# Fitting an antibody to a BrnT family toxin

How can an antibody cover oily side chains while satisfying the charges and backbone groups between them? This site on a BrnT family toxin poses that problem across loops, strands and the end of a helix. All structures and binding effects here are computed, and would take experiments to confirm.

Target: MEWDDEKRQRNLQRHGWDFVAIKRFEWRSAVLRPSYSSEHGHRRFPAIGVLDADLVAAVFSGLGAEALSLTSLRRASRAERREYAEAQEGS

Starting antibody Fv: VH: QVQLVESGGNVVQPGRSLRLSCTASGFTFSKYGMHWVRQAPDKGLEWVAIIYSVQDMQFYADSVKGRFTISRDNSKDTLYLQMNSLRAEDTAVYYCAKNLFPYTTAMIMAVWGQGTTVTVSS VL: DIQMTQSPSTLSASVGDRVTITCRASQSIKSFLAWYQQKPGKAPKLLIYKASNLHSGVPSRFSGSGSGTEFTLTISGLQPDDFATYYCQQEGPPATFGQGTKVEIK

Predicted starting complex, target first:
Amino acid sequence: MEWDDEKRQRNLQRHGWDFVAIKRFEWRSAVLRPSYSSEHGHRRFPAIGVLDADLVAAVFSGLGAEALSLTSLRRASRAERREYAEAQEGS
Amino acid sequence: QVQLVESGGNVVQPGRSLRLSCTASGFTFSKYGMHWVRQAPDKGLEWVAIIYSVQDMQFYADSVKGRFTISRDNSKDTLYLQMNSLRAEDTAVYYCAKNLFPYTTAMIMAVWGQGTTVTVSS
Amino acid sequence: DIQMTQSPSTLSASVGDRVTITCRASQSIKSFLAWYQQKPGKAPKLLIYKASNLHSGVPSRFSGSGSGTEFTLTISGLQPDDFATYYCQQEGPPATFGQGTKVEIK
């Protein structure tokens, strides 16, 4: 897992989350949302998951074929929390 | 009915390459993470690789990193495993498996194929 | 990586017995553990996921419990069909399996 230090500082300023916290993200129960292209054409891969007993929304970008970089990390919205709960029911 | 059928297993010499295929039916293939799992003769199960519903999200066991590549073609409902630089210890039955829930990172292998046999020997 | 250790490696039991298989993780995996059954010459079959959830179509005599680092699979009222090898697996990347427990019907 990698990231851009400018994006890390911007994310901390905007959302109050430091990217280093992603190391504690629970990959065994995350929900993958549909990918999309950013305004600059970069492919983005959103996920909702648990971090320190909280639900967060993380957005990743491809870093070639072998790596992902974290581009955004924030607390999950009410709608995203609902989406996460529904996915855990296996529907 | 969900079905997974592996093919491409063969007997090969060390250092050679093989490509395995797994054809899926009975579910929306693109929504699910897919696995390769292997089992050496008279041994336990060893997870090899996953490719998630997002094609650029892949993980490998340390024993195969740099040698094996998992891929999928959602237009053909087919999972692949490219195996390069094969070694004797890669000898196993190779299973493909479907993840239990769609769009999740959880690694729970709900449906398995019957397996294809790879033998690497001089 | 998280190591999974099963015990016992082999057990013998009679039809009707209550059988317990233990799986230990090298560090906490919360409740993210699956159990599989494999009969000779066949692919594995999912029994239980997230430590205690019975997969669809699995007989109710199978149950799972545990959290953190210690987990059990219990077969209540062992049947001839339950002769098999059982594997635990932690559910995260990388996935790791226990070495297996062979259940022999006496």

Numbering runs sequentially along each chain. The baseline is the best design so far.

## Trial 1: heavy-chain Gln55→Asn/Thr104→Leu

Is Gln55→Asn/Thr104→Leu a gain, a loss or a wash?

Result: A predicted gain, and the pair enters the baseline. Unlike glutamine, Asn55 in CDR-H2 engages the target, lying against its Phe45 and making a backbone hydrogen bond with its Arg43. In CDR-H3, Leu104 trades threonine's hydrogen bond to the target's Ala30 backbone for contact with its Val31 and Ala87. Burying more nonpolar surface may outweigh contacts lost elsewhere, though neither change is isolated.

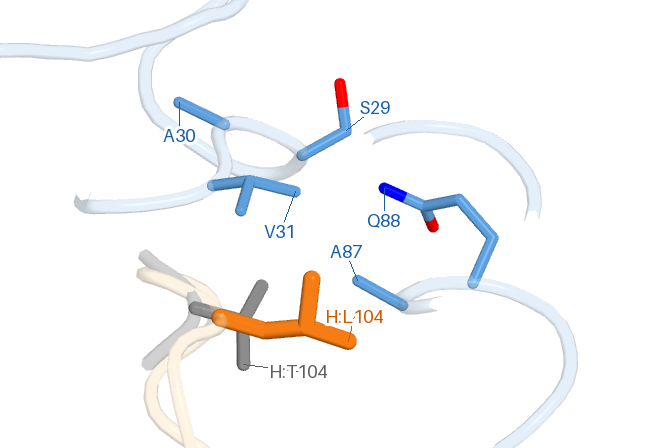
Heavy-chain Thr104→Leu, old side chain gray and new orange, with target Ala30, Val31 and Ala87 in blue. Throughout, dashed lines are the polar contacts of just the one model drawn; the description keeps to bonds found in a majority of the models.

## Trial 2: heavy-chain Leu104→Asp/Ala106→Ile

Imagine the baseline with only Leu104→Asp/Ala106→Ile. How would affinity compare?

Result: Predicted affinity is far lower. Leu104 covered target Val31 and Ala87, and Ala106 bonded backbone to backbone with target Arg28. The variant cannot be placed reliably, so the cost of burying a charge is only a possible explanation.

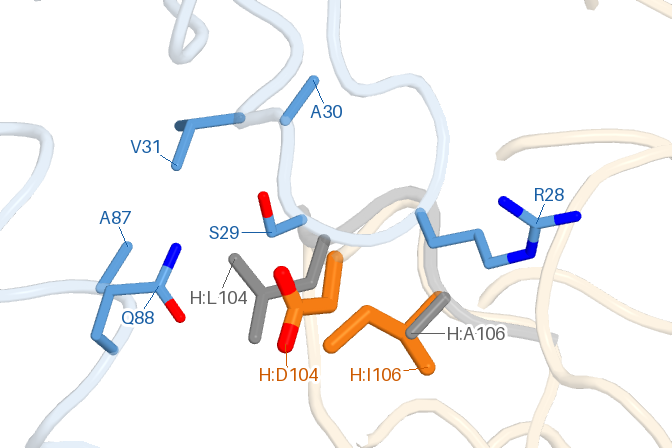
Heavy-chain Leu104→Asp/Ala106→Ile overlaid on the earlier pose, near target Arg28, Val31 and Ala87.

## Trial 3: heavy-chain Leu104→Tyr/Thr105→Lys

Should Leu104→Tyr/Thr105→Lys go into affinity maturation?

Result: No; it is predicted to undermine binding severely. Thr105 hydrogen-bonded to the backbone of target Trp27 and Ala30. Long, charged lysine may not fit there, and tyrosine may crowd leucine's place, but no trustworthy pose emerges to check either idea.

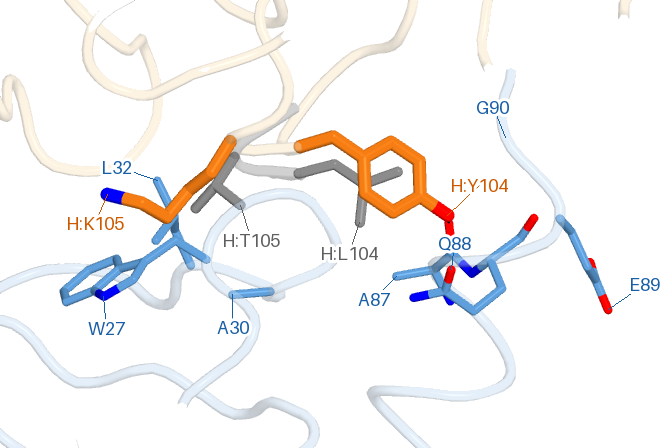
Heavy-chain Leu104→Tyr/Thr105→Lys with target Trp27, Ala30, Leu32 and Ala87.

## Trial 4: heavy-chain Leu104→Met / light-chain Ile29→Ala

After Leu104→Met/Ile29→Ala, does the antibody bind more or less avidly?

Result: Apparently neither, as modelled, so the baseline stays. Methionine keeps target Ala87 and exchanges Val31 for Gln88, suggesting that another greasy chain can serve. Light-chain Ala29 only grazes target Arg28, where isoleucine rested.

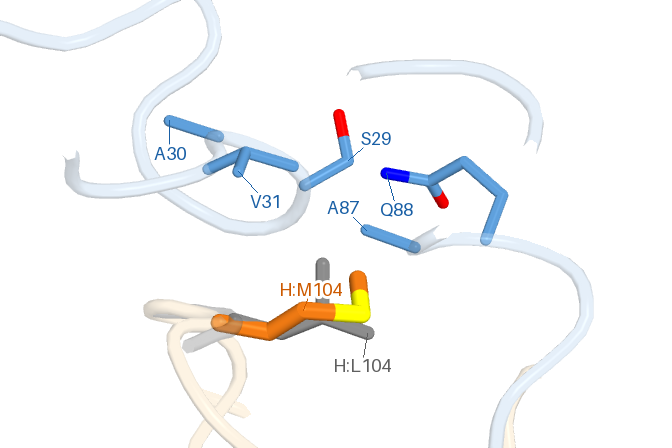
Heavy-chain Leu104→Met with target Val31, Ala87 and Gln88.

## Trial 5: heavy-chain Val54→Asp/Phe59→Tyr

A quick check on Val54→Asp/Phe59→Tyr: gain, loss or wash?

Result: A computed loss. Val54 sat against target Leu32, Arg33 and Pro34, whereas aspartate hardly engages. Tyr59 loosens phenylalanine's contact with target Leu68. Both changes add polarity where nonpolar contact seems useful.

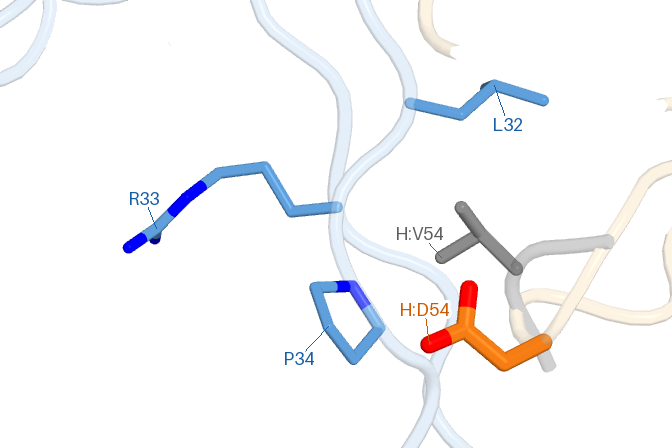
Heavy-chain Val54→Asp with target Leu32, Arg33 and Pro34.

## Trial 6: heavy-chain Leu104→Thr/Ala106→Ser

How would a version differing only by Leu104→Thr/Ala106→Ser compare?

Result: Its predicted affinity is lower. The shorter threonine reaches target Ala87 but not Val31, and Ser106 loses the backbone bond to target Arg28. This fits a role for leucine in the first trial's gain, although serine could also explain the drop.

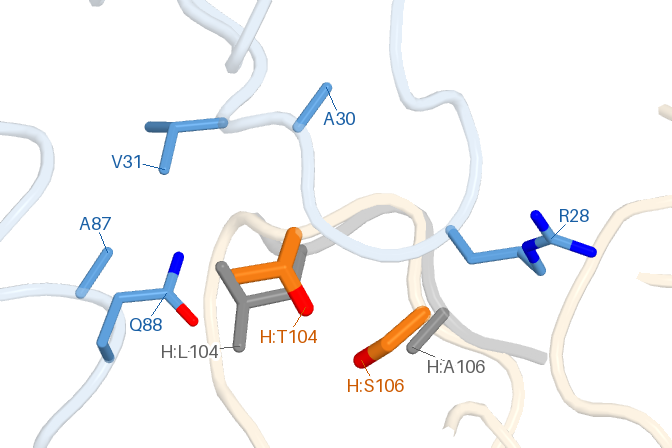
Heavy-chain Leu104→Thr/Ala106→Ser with target Arg28, Val31 and Ala87.

## Trial 7: heavy-chain Asn55→Ala / light-chain Lys30→Ser

Does Asn55→Ala/Lys30→Ser belong in a maturation round?

Result: No; modelled binding weakens. Heavy-chain Ala55 gives up target Arg43 and Phe45, while light-chain Ser30, short and neutral, cannot keep lysine's salt bridge with target Glu26. Either loss could be responsible.

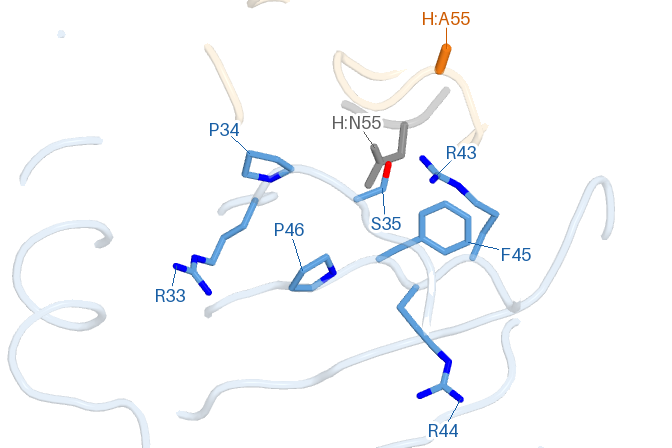
Heavy-chain Asn55→Ala with target Arg43, Phe45 and Pro46.

## Trial 8: heavy-chain Leu104→Ile/Ala106→Leu

Is binding tighter or looser after Leu104→Ile/Ala106→Leu?

Result: Predicted binding looks unchanged, and the baseline stands. Ile104 shifts from target Val31 and Ala87 to Ser29 and Gln88. Leu106 keeps the backbone bond with target Arg28 and also leans on that residue, so there seems to be room for more than alanine.

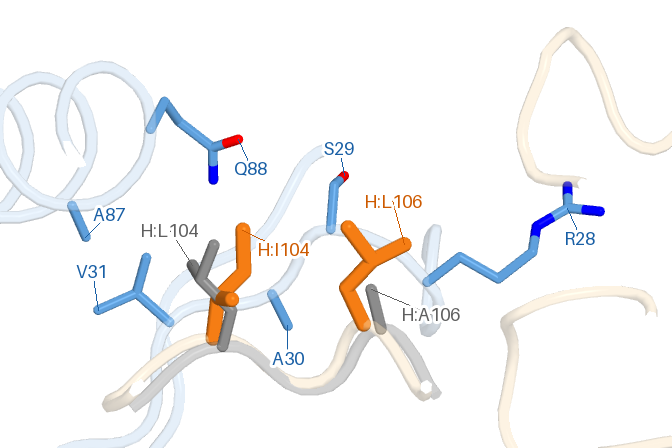
Heavy-chain Leu104→Ile/Ala106→Leu with target Arg28, Ser29 and Gln88.

## Trial 9: heavy-chain Leu104→His/Ala106→Asp

Gain, loss or wash for Leu104→His/Ala106→Asp?

Result: A predicted loss. Histidine hydrogen-bonds to the target's Ala87 backbone but leaves its Val31. Asp106 loses the backbone bond with target Arg28 and forms no salt bridge in return: a nearby opposite charge does not guarantee pairing.

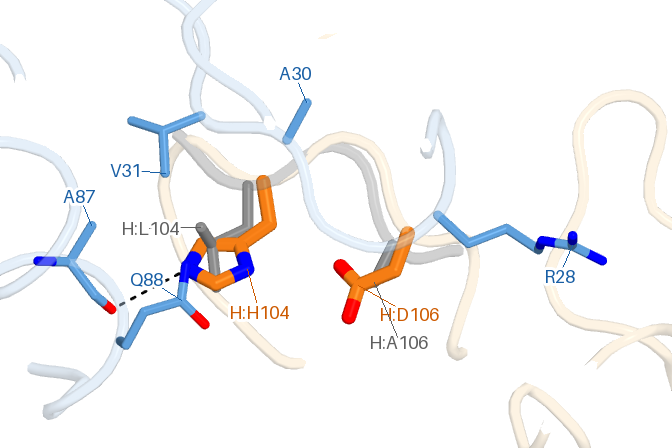
Heavy-chain Leu104→His/Ala106→Asp with target Arg28, Val31 and Ala87.

## Trial 10: heavy-chain Met57→Val/Phe101→Ser

Suppose only Met57→Val/Phe101→Ser is introduced. What happens to affinity?

Result: It is expected to fall. Methionine spanned target Trp27, Phe45 and Leu68, while valine reaches only Phe45. Ser101 merely brushes target Ser91, where the phenyl ring rested. Both smaller side chains probably leave surface uncovered.

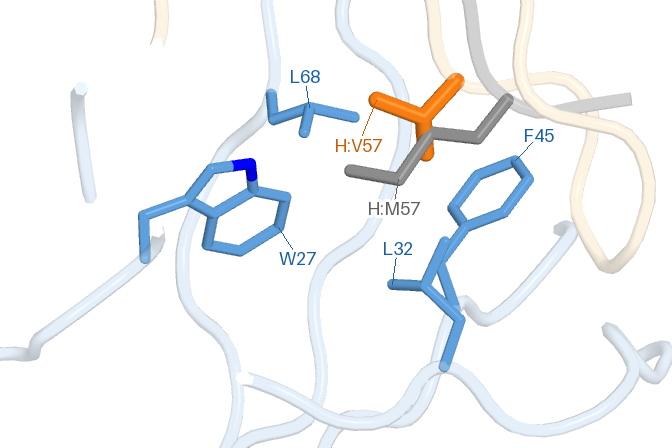
Heavy-chain Met57→Val with target Trp27, Phe45 and Leu68.

## Trial 11: heavy-chain Phe101→Thr/Thr105→Trp

Should maturation include Phe101→Thr/Thr105→Trp?

Result: No; computed binding suffers. Trp105 extends to target Ala47 and Phe60 and keeps the backbone pairing with Ala30, but threonine's side-chain hydrogen bonds disappear. Thr101 shifts from target Ser91 to Gly90, and light-chain Pro93 leaves target Trp27. The added bulk may not repay those losses.

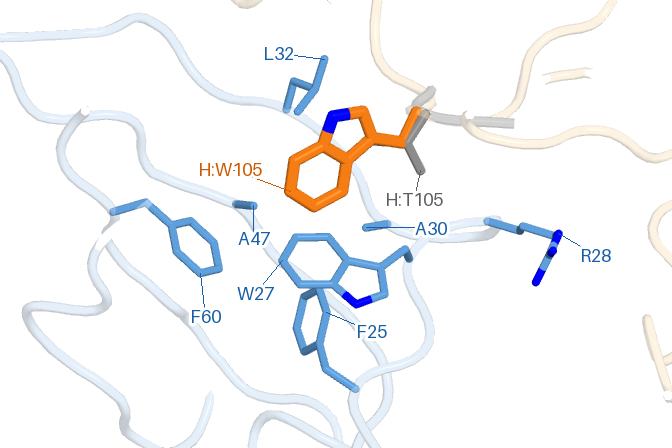
Heavy-chain Thr105→Trp with target Trp27, Ala30, Ala47 and Phe60.

## Trial 12: heavy-chain Phe101→Ala / light-chain Glu91→Pro

With Phe101→Ala/Glu91→Pro, is the target held more or less avidly?

Result: Less avidly, by prediction. Heavy-chain Ala101 no longer reaches target Ser91. Light-chain Pro91 settles against target Arg28, but light-chain Lys30 now lies near that same positive residue. The missing ring or charge repulsion could contribute.

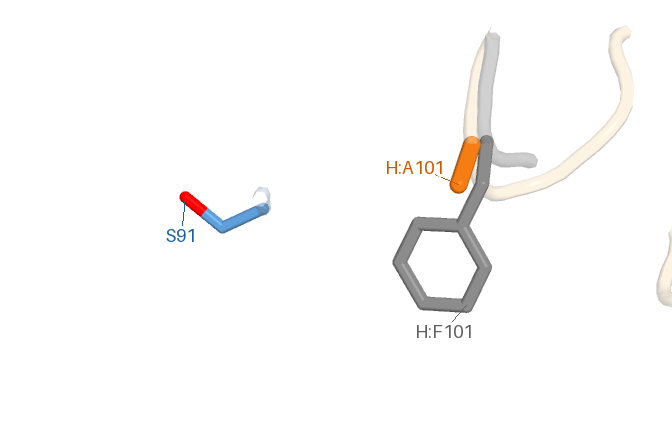
Heavy-chain Phe101→Ala with target Ser91.

## Trial 13: heavy-chain Phe59→Trp/Thr105→Asp

Does Phe59→Trp/Thr105→Asp come out as a gain, a loss or a wash?

Result: A large predicted loss. No dependable bound arrangement is found. Aspartate cannot donate the hydrogen bonds that threonine's hydroxyl can, and may repel the backbone oxygens of target Trp27 and Ala30. Tryptophan might also fit poorly where Phe59 met target Leu68.

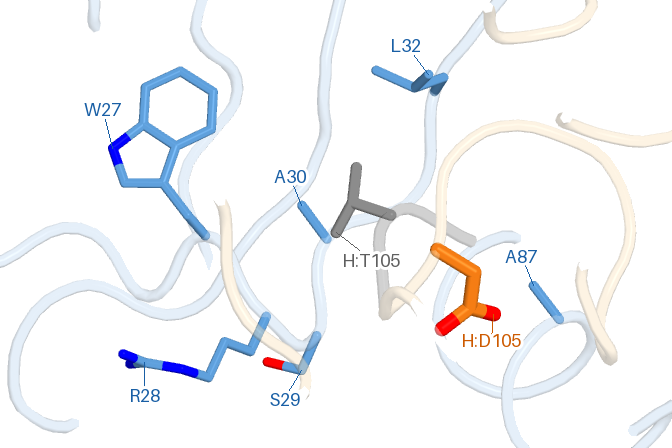
Heavy-chain Thr105→Asp overlaid on the earlier pose, near target Trp27, Ala30 and Leu32.

## Trial 14: heavy-chain Leu100→Arg/Phe101→His

Picture the baseline carrying Leu100→Arg/Phe101→His. How does affinity compare?

Result: Predicted affinity is higher, and this becomes the baseline. His101 keeps a ring against target Ser91, which Arg100 skims where leucine made no lasting contact. Nearby, heavy-chain Tyr103 gains contact with target Val31 and Ala87. Polar residues may suit the target's chain end, but their own contacts explain little.

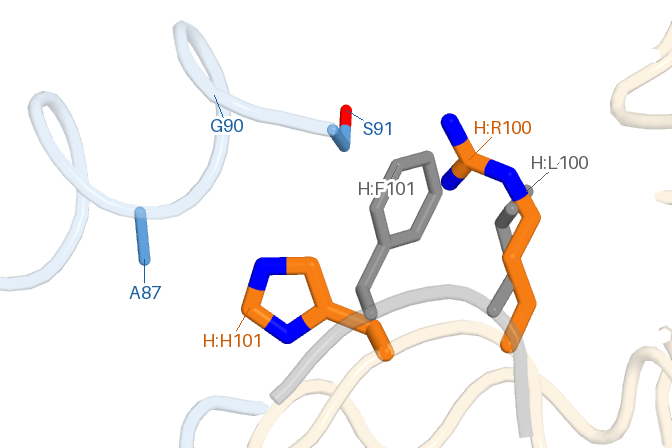
Heavy-chain Leu100→Arg/Phe101→His with target Ala87, Gly90 and Ser91.

## Trial 15: heavy-chain Asn55→Glu/Arg100→Leu

Is Asn55→Glu/Arg100→Leu one to take into maturation?

Result: No; it is predicted to weaken binding. In this baseline, Asn55 touches target Leu32 and Phe45 and hydrogen-bonds to the backbone of target Arg33 and Pro46. Glutamate, longer and without a side-chain donor, keeps none of this, and neighboring bonds to target Ser35 vanish. The cost of removing Arg100 cannot be separated out.

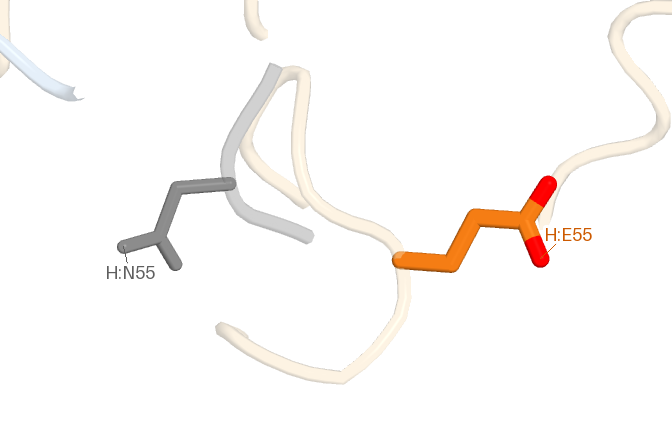
Heavy-chain Asn55→Glu, with the old binder overlaid on the new pose and no target residue near enough to draw.

## Trial 16: heavy-chain Tyr103→Ser / light-chain Ile29→Val

Does Tyr103→Ser/Ile29→Val make binding more or less avid?

Result: Neither, in the model, so the baseline is kept. Heavy-chain Ser103 loses the ring's contacts with target Val31 and Ala87 but preserves the backbone bond to target Leu32, which may matter more. Light-chain Val29 eases away from target Arg28 without evident cost.

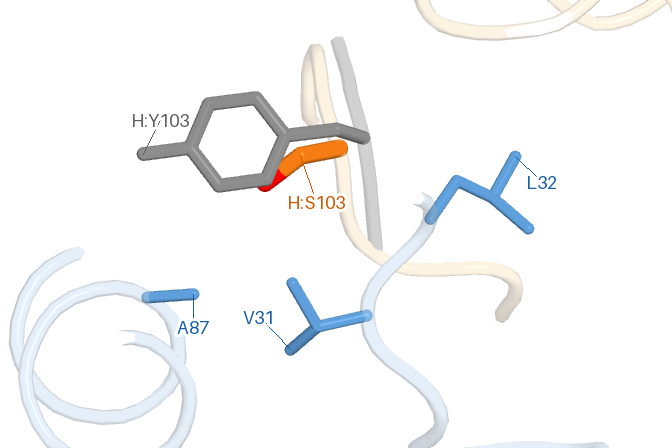
Heavy-chain Tyr103→Ser with target Val31, Leu32 and Ala87.

## Trial 17: heavy-chain Met57→Arg / light-chain Tyr49→Phe

If Met57→Arg/Tyr49→Phe were the only difference, where would affinity stand?

Result: Below the baseline, as computed. Heavy-chain Met57 contacted target Trp27, Phe45, Phe60 and Leu68. Arginine retains only Phe45, plausibly because its charge is ill suited to this oily patch. Light-chain Phe49, in the framework, makes firmer contact with target Ser91 without rescuing the pair.

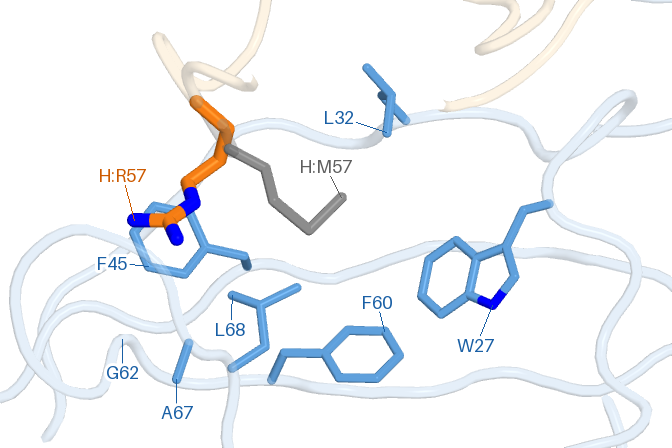
Heavy-chain Met57→Arg with target Trp27, Phe45, Phe60 and Leu68.

## Trial 18: heavy-chain Met57→Phe / light-chain Phe32→Arg

Should Met57→Phe/Phe32→Arg join the maturation pool?

Result: No; predicted binding drops sharply. Heavy-chain Phe57 keeps methionine's partners and adds target Leu32. Light-chain Arg32 hydrogen-bonds to target Ser29, but loses the ring's contact with Glu26 and puts positive charge beside target Arg28. Repulsion is plausible, though a poor fit of the rigid Phe57 cannot be excluded.

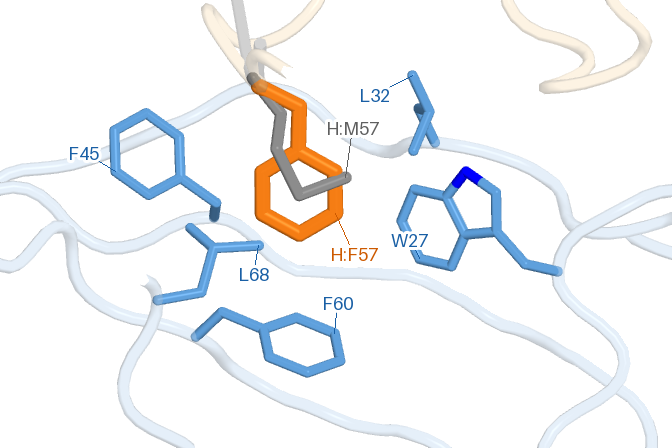
Heavy-chain Met57→Phe with target Trp27, Leu32, Phe45, Phe60 and Leu68.

## Heavy-chain Gln55→Asn/Leu100→Arg/Phe101→His/Thr104→Leu

The best design combines the changes of trials 1 and 14. It is predicted to bind far better than the start, with moderate confidence in the modelled interface.

Final design: VH: QVQLVESGGNVVQPGRSLRLSCTASGFTFSKYGMHWVRQAPDKGLEWVAIIYSVNDMQFYADSVKGRFTISRDNSKDTLYLQMNSLRAEDTAVYYCAKNRHPYLTAMIMAVWGQGTTVTVSS VL: DIQMTQSPSTLSASVGDRVTITCRASQSIKSFLAWYQQKPGKAPKLLIYKASNLHSGVPSRFSGSGSGTEFTLTISGLQPDDFATYYCQQEGPPATFGQGTKVEIK

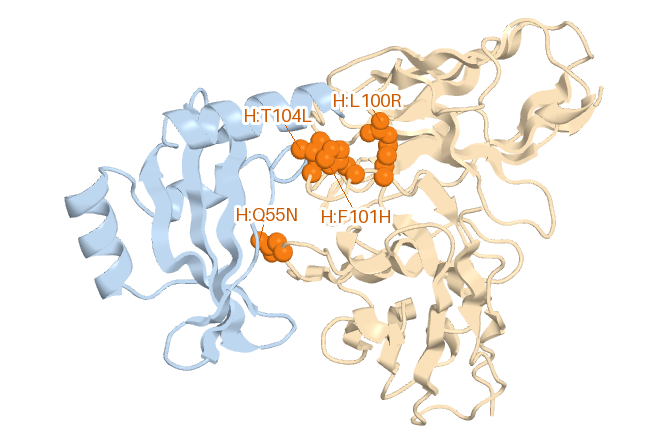
The final complex, with the target pale blue, the antibody pale orange and side chains that differ from the start as orange spheres.

## What does this target want from a binder?

The predictions favor a heavy-chain CDR-H3 that pairs with the target's backbone: positions 103, 105 and 106 bond to target Leu32, Ala30 and Arg28, respectively. Heavy-chain Thr105 adds a compact hydroxyl donor, while position 104 does best with a nonpolar chain such as leucine, methionine or isoleucine. Position 101 appears to prefer a ring, with histidine favored in combination with Arg100.

In CDR-H2, they favor heavy-chain Asn55 for backbone hydrogen bonds, Val54 against target Pro34, and Met57 and Phe59 over the oily patch around target Trp27 and Leu68. Light-chain Lys30 supplies a positive partner for target Glu26, and light-chain Phe32 an uncharged ring beside target Arg28. The side chains at heavy-chain 103 and light-chain 29 look more forgiving.

The predictions argue against charge at heavy-chain 54, 55, 57 and 104 to 106 or at light-chain 32, against shrinking heavy-chain 57 or 101, and against trading the hydroxyl of heavy-chain Thr105 for bulk. Because every trial pairs its changes, each of these preferences remains an inference.